Researcher: Which surface does this minibinder cover on its target, the DUF1795 domain-containing protein from Pragia fontium?

Modeller: It covers part of a sheet, the neighbouring helical surface and nearby loops, a mix of hydrophobic and polar side chains. The structures and outcomes here all come from computation, so they are plausible but untested.

Researcher: The target sequence is MVDYIINEGQFTLPNNIIDRTINNFIFQDTNNNQLNFTVSRDTMQINEELNSFLDKQIKLLQNAIAQYQVLEQKDVTIGADIKAIALYSTWKDSQRNQNIYQRQAVFAVNNQQQLLVFGLTSLQPFDEATDKLWQQWLTSYQPAR

The starting binder is MDEDYIDYHNVPFVTLKDKDGNPAPYVQVLAQIGDKFYTAYFNNEELIIYKGDKKYVYPGKFVLDEALEILKEIYKEEQ

Predicted structure:
Amino acid sequence: MVDYIINEGQFTLPNNIIDRTINNFIFQDTNNNQLNFTVSRDTMQINEELNSFLDKQIKLLQNAIAQYQVLEQKDVTIGADIKAIALYSTWKDSQRNQNIYQRQAVFAVNNQQQLLVFGLTSLQPFDEATDKLWQQWLTSYQPAR
Amino acid sequence: MDEDYIDYHNVPFVTLKDKDGNPAPYVQVLAQIGDKFYTAYFNNEELIIYKGDKKYVYPGKFVLDEALEILKEIYKEEQ
């Protein structure tokens, strides 16, 4: 049995549970633009490098999503000193006939196989205010003790 | 009726076990249609849709727009 902590408290789960939790937080900015903050979990194979993991995922997205583009990929720091890879991407929303924009940051936690992915999604290109929210969020992360 | 619109978020990459039990990458989508919420996973081999305790599996290669159309059909059938 392992303890699982949420904002409202904690409970116990069987060992070897596969945690598919996605945290999704919705924010309306001062211009009524909706931003979605997401936290998700994934795993890498033993001895897999983070950039190899991302390369596989990006290739899937390029084949699966209309006009998916990586606009920027760079190394960033999460919290005080955690190395991560950040993506800035866009794709076409066929329902609105316009693009969706997303920043993502992927990094290892606990061990090299466990990943967190921070995502921030917007219906507009990231402006200075949105990039400030993104950077503040990345800087705020503190690992569990 | 007028629930053809899907409010969705392209969520992060996910690795799941495929039908052969092997780790494989999937596109993960959280979707809302009307007042209902769906989670979809798809890649070049299958589309998996979860709603509550129900699971729908469609073999084959899917792109996002096709997955969204299937979500709409499931929503209509459940009305």

Does the binder bind better with Leu16 to Tyr and Phe42 to Leu?

Modeller: No, it is predicted to bind worse. In the starting design, Leu16 on the binder's first strand rests against target Arg20, while Phe42 on its third only grazes target Ala64. The candidate cannot be placed reliably on the target, so neither replacement can be singled out. We keep the starting design.

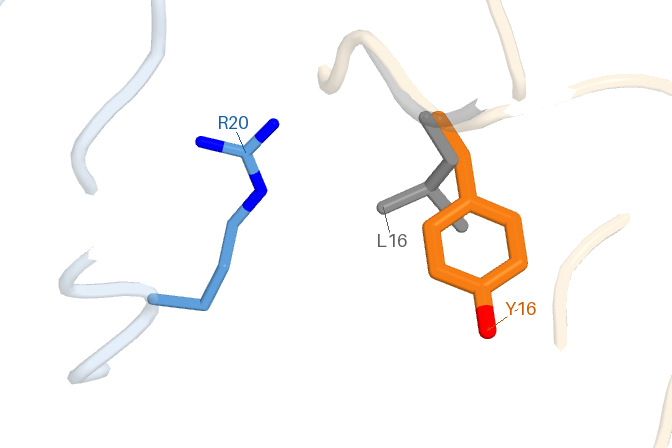
Leu16 to Tyr near target Arg20, with the old side chain gray, the new one orange and target residues blue. Throughout, dashed lines are the polar contacts of just the one model drawn; the text goes by what most predictions agree on, which may be fewer bonds.

Researcher: Would Ile6 to Val with Phe13 to Trp hurt binding?

Modeller: No, the pair is predicted to help. Binder loop position 6 keeps its backbone hydrogen bond to target Gln95. On the first strand, Phe13 lies against target Phe53, Leu54, Gln57 and Leu61. Trp keeps those contacts, reaches target Gln104 and Val117, and hydrogen bonds to target Asp42. The larger ring may fill this site more fully, though the two effects cannot be separated. This candidate becomes the current lead.

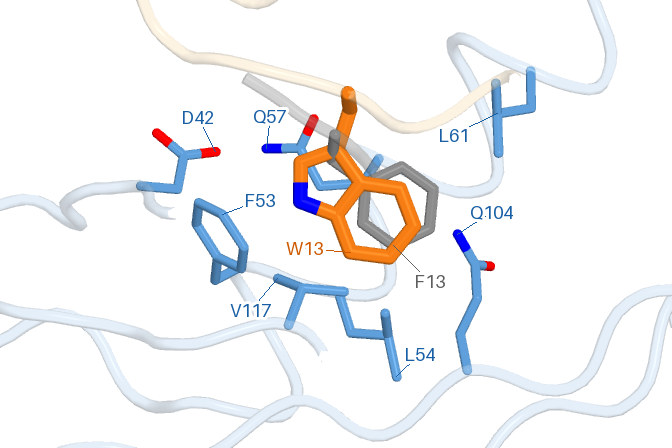
Phe13 to Trp among target Asp42, Phe53, Leu54, Gln57, Leu61, Gln104 and Val117.

Researcher: What happens to affinity with Tyr8 to Ser and Pro23 to Glu?

Modeller: Predicted affinity falls. The binder's first-strand Tyr8 hydrogen bonds to target Trp91 and touches target Asp93 and Ile100, while its second-strand Pro23 meets target Gln45. No dependable complex emerges for the candidate. Losing either the aromatic ring's reach or proline's rigidity could matter, and we keep neither replacement.

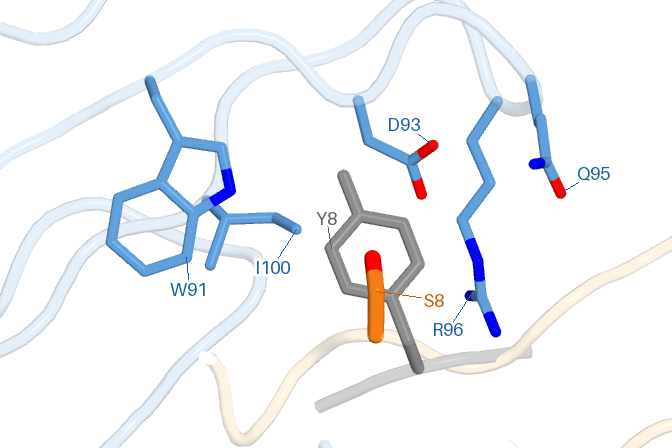
Tyr8 to Ser near target Trp91, Asp93 and Ile100.

Researcher: Does Leu30 to Gln improve binding?

Modeller: No, the prediction is about the same. Both side chains, on the binder's second strand, contact target Ile22. Glutamine's methylene groups may supply enough nonpolar surface there. The current lead keeps Leu30.

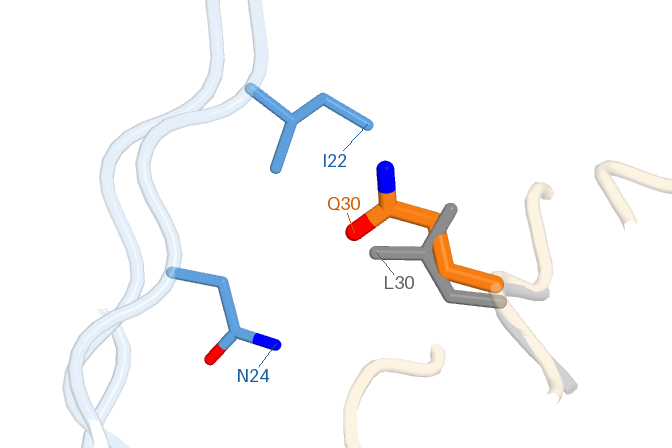
Leu30 to Gln beside target Ile22 and Asn24.

Researcher: Before I order Leu68 to Pro, does it harm binding?

Modeller: Yes, predicted binding suffers badly. Leu68 only brushes target Gln95, yet with proline the binder's placement becomes uncertain. This position is in the binder's helix, where proline cannot donate a backbone hydrogen bond, so a disturbed fold is a likely cause. Leu68 stays.

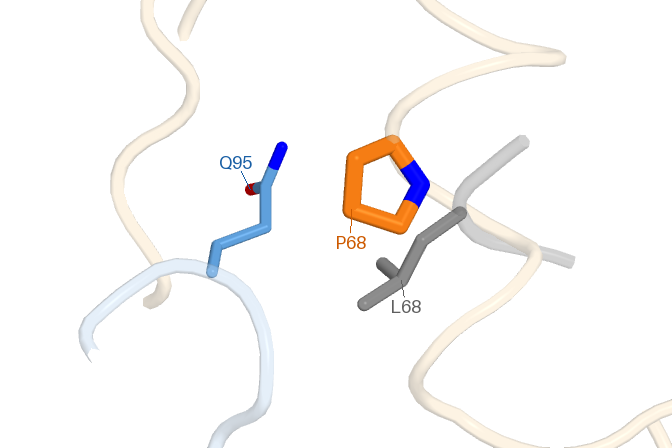
Leu68 to Pro near target Gln95.

Researcher: How does affinity respond to Asn10 to Leu?

Modeller: Predicted affinity rises sharply. Asn10, on the binder's first strand, touches target Thr38. Leucine instead nestles against target Leu61, Ile65 and Trp91, and its backbone hydrogen bonds to target Gln102. Binder Val11 moves from target Ile65 and Trp91 to Ile22, and binder Tyr8 leaves target Ile100. The strand seems to resettle so that leucine fills a hydrophobic pocket. This is now the current lead.

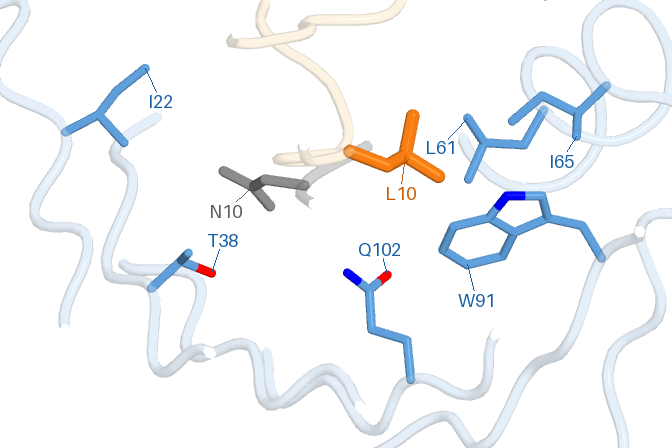
Asn10 to Leu among target Thr38, Leu61, Ile65, Trp91 and Gln102.

Researcher: Is binding better with Leu10 to Tyr?

Modeller: No, it is predicted to be far worse. Tyrosine gives up leucine's pocket and the bond to target Gln102, lying instead against target Ile22 and Thr38 and hydrogen bonding to target Ser40. Gains elsewhere, including a salt bridge from binder Asp7 to target Arg96, do not compensate. The pocket probably suits a compact nonpolar side chain better than tyrosine or asparagine, and Leu10 remains.

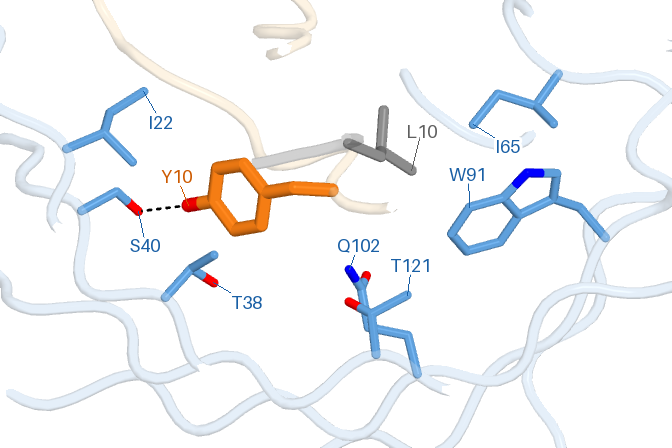
Leu10 to Tyr with target Ile22, Thr38, Ser40, Ile65, Trp91 and Gln102.

Researcher: Does Val11 to Ile cost any binding?

Modeller: Yes, binding is expected to weaken. Either side chain touches target Ile22, but further along the first strand, binder Thr15 loses its hydrogen bond to the backbone of target Thr43. The extra carbon may nudge the strand out of place. We keep valine.

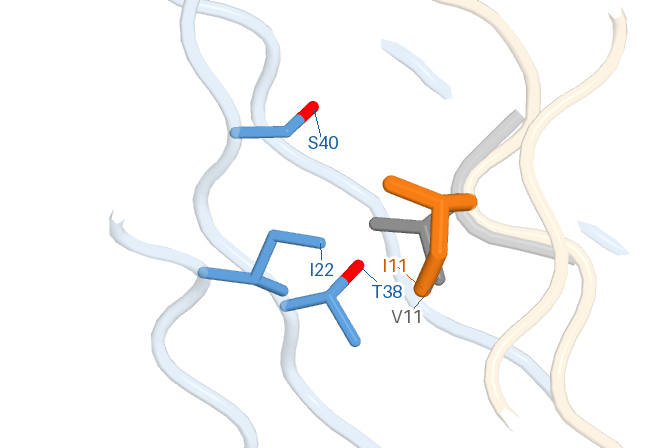
Val11 to Ile near target Ile22, Thr38 and Ser40.

Researcher: What do Leu64 to Asn and Lys72 to Arg do to affinity?

Modeller: Computed affinity drops steeply, and the candidate has no trustworthy bound position. Both residues are in the binder's helix. Leu64 rests against target Ile65 and shares a backbone hydrogen bond with target Ala64, whereas Lys72 hardly reaches target Gln95. Losing the hydrophobic contact is a plausible cause, but it is not isolated. Both replacements are dropped.

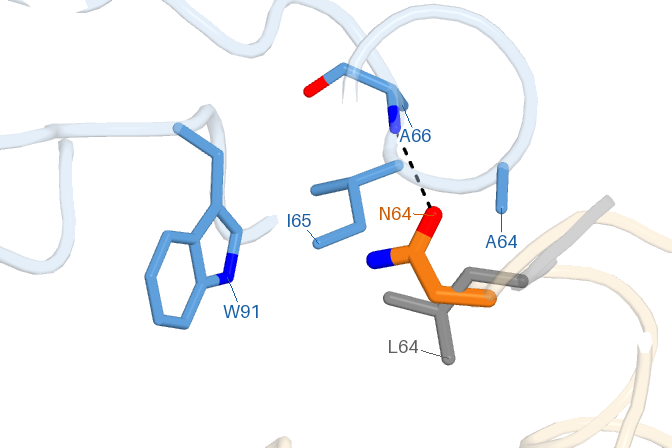
Leu64 to Asn beside target Ala64, Ile65 and Trp91.

Researcher: Does the binder do better with Val11 to Met and Thr15 to Tyr?

Modeller: No, it does much worse in the prediction. Met11 adds target Thr38 to the Ile22 contact. Tyr15 trades threonine's hydrogen bonds with target Asp42 and Thr43 for one with target Lys56 and a contact with target Gln45. Binder Trp13 also loses target Leu54 and Leu61. The added bulk may displace the strand, and the current lead stands.

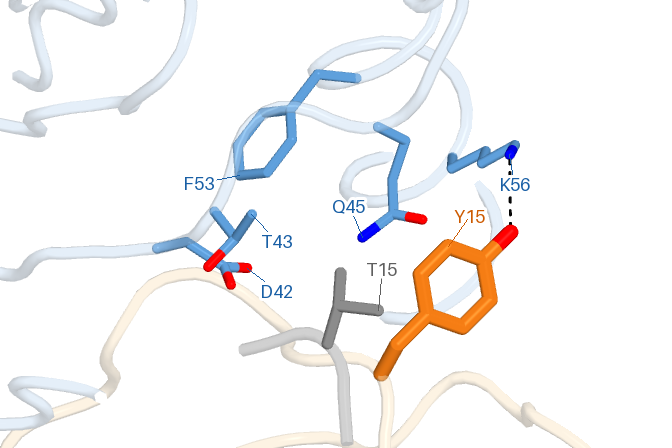
Thr15 to Tyr near target Asp42, Thr43, Gln45 and Lys56.

Researcher: If I order Pro25 to His with Tyr26 to Val, does binding suffer?

Modeller: Yes, the predicted loss is large. On the binder's second strand, Pro25 skims target Gln57 and Leu60. Histidine engages target Phe53, Lys56 and Gln57, hydrogen bonding to the last, while position 26 stays marginal. Binder Thr15 loses its bond to target Thr43, but the contacts do not clearly explain so large a drop. Neither replacement carries forward.

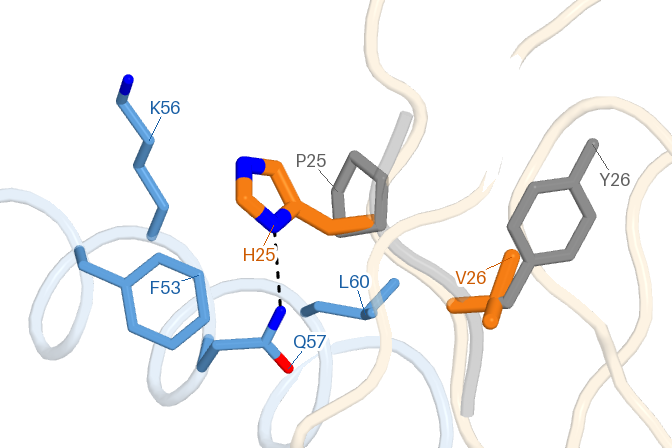
Pro25 to His and Tyr26 to Val near target Phe53, Lys56, Gln57 and Leu60.

Researcher: Where does affinity go with Thr15 to Asn?

Modeller: It falls a long way in the model. Asparagine keeps the bond to the backbone of target Thr43 but loses both of threonine's bonds to target Asp42. Binder Val14 picks up a backbone bond to that aspartate, while binder Trp13 slips off target Leu61. Threonine's short, branched shape and hydroxyl apparently fit in a way that polarity alone cannot match, so it stays.

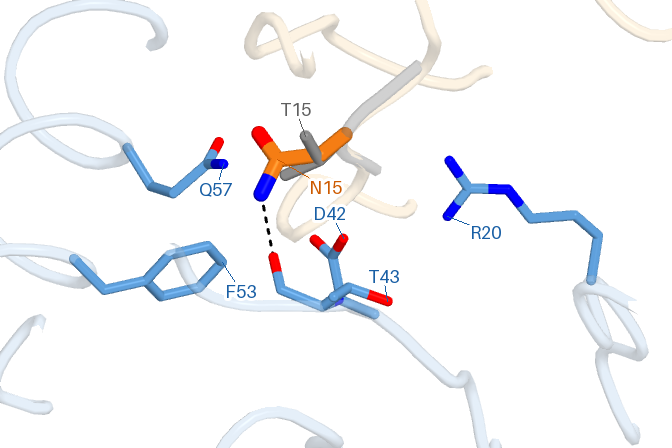
Thr15 to Asn beside target Asp42 and Thr43.

Researcher: Does Val6 to Met strengthen binding?

Modeller: No, predicted binding is far weaker. The loop's backbone bond to target Gln95 survives, binder Leu16 gains contact with target Arg20, and binder Thr15 loses its bond to target Thr43. Nothing at position 6 itself accounts for the result. We retain Val6.

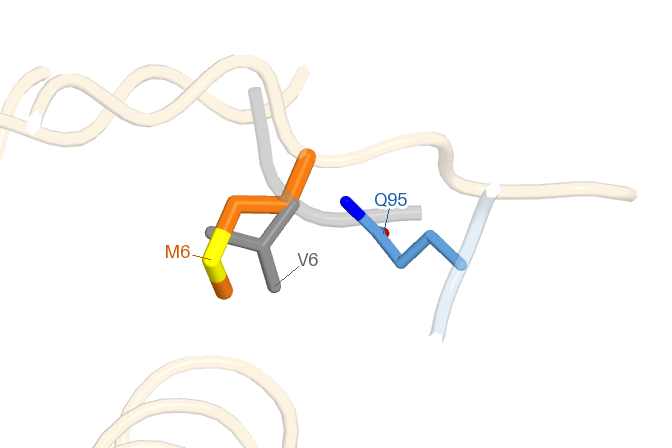
Val6 to Met next to target Gln95.

Researcher: Is there a binding penalty for His9 to Asn with Phe62 to Ile?

Modeller: No, the pair is predicted to be essentially neutral. On the binder's first strand, Asn9 touches target Asn36 as histidine does. In a binder loop, Ile62 loses phenylalanine's faint contact with target Ala64. Binder Asp7 gains a salt bridge to target Arg96, without evident benefit. The current lead is unchanged.

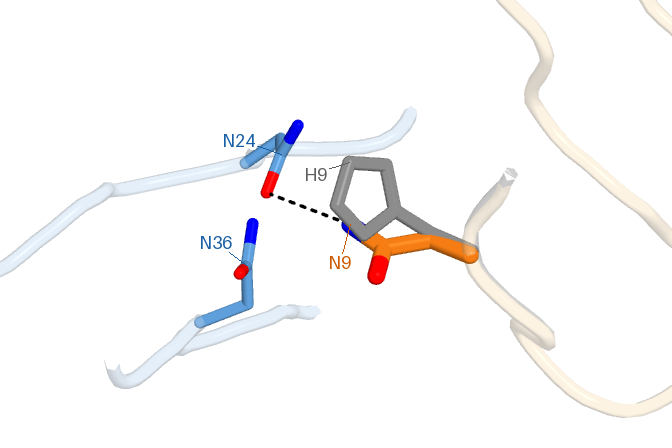
His9 to Asn near target Asn24 and Asn36.

Researcher: What happens to affinity with Tyr8 to Arg?

Modeller: Expected affinity falls heavily. Tyr8 hydrogen bonds to target Trp91 and Asp93 and lies against the aspartate. Arginine could in principle pair with that negative charge, yet the model finds no convincing way to seat the binder. Together with the serine candidate, this suggests that the rigid ring and its hydroxyl matter. Tyr8 stays.

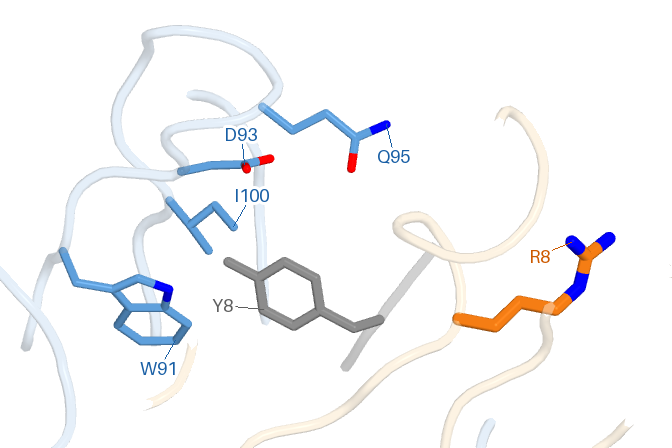
Tyr8 to Arg near target Trp91, Asp93, Gln95 and Ile100.

Researcher: Do Pro12 to Asn and Val14 to Ile give better binding?

Modeller: No, much worse binding is predicted. On the binder's first strand, Pro12 lightly touches several target residues, including Ser40, to which asparagine hydrogen bonds. Position 14 just grazes target Arg41 and Asp42 either way. Binder Leu10 loses target Ile65 and Trp91, and binder Val11 moves onto that tryptophan. Proline may help hold the strand in position, though its role is not isolated. Both replacements are set aside.

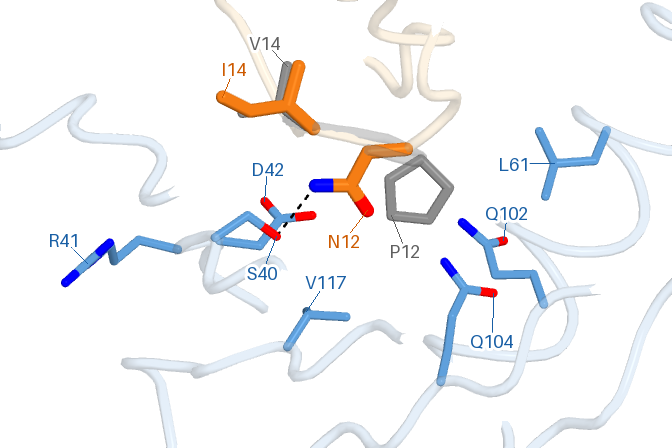
Pro12 to Asn and Val14 to Ile near target Ser40, Arg41, Asp42 and Gln102.

Researcher: Which design is best overall?

Modeller: The one carrying Ile6 to Val, Asn10 to Leu and Phe13 to Trp. It is predicted to bind far better than the start, with a confidently modelled interface.

Its sequence is MDEDYVDYHLVPWVTLKDKDGNPAPYVQVLAQIGDKFYTAYFNNEELIIYKGDKKYVYPGKFVLDEALEILKEIYKEEQ

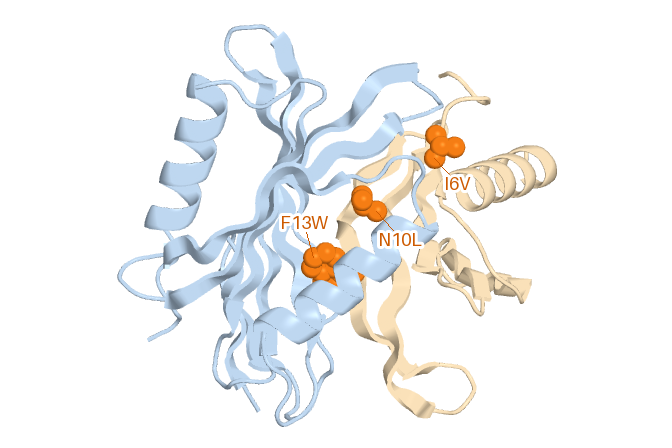
The final complex, with the target pale blue, the binder pale orange and side chains that differ from the start as orange spheres.

Researcher: What does this target want from a binder?

Modeller: The predictions favor a precisely seated first strand. Binder position 10 suits leucine, against target Leu61, Ile65 and Trp91, and position 13 accommodates a large aromatic between target Phe53, Leu61 and Val117. Tyr8 supplies hydrogen bonds to target Trp91 and Asp93, and Thr15 to target Asp42 and Thr43. In the binder's helix, hydrophobic Leu64 covers target Ile65. Binder positions 9, 30 and 62 appear more tolerant.

The predictions argue against longer side chains at binder positions 6 and 11, tyrosine at 10, replacing Tyr8 or Thr15, and proline at 68 in the helix. They also favor keeping Pro12 and Pro25, though both change only alongside other replacements. New contacts seem to be worth little when they disturb the first strand's existing ones.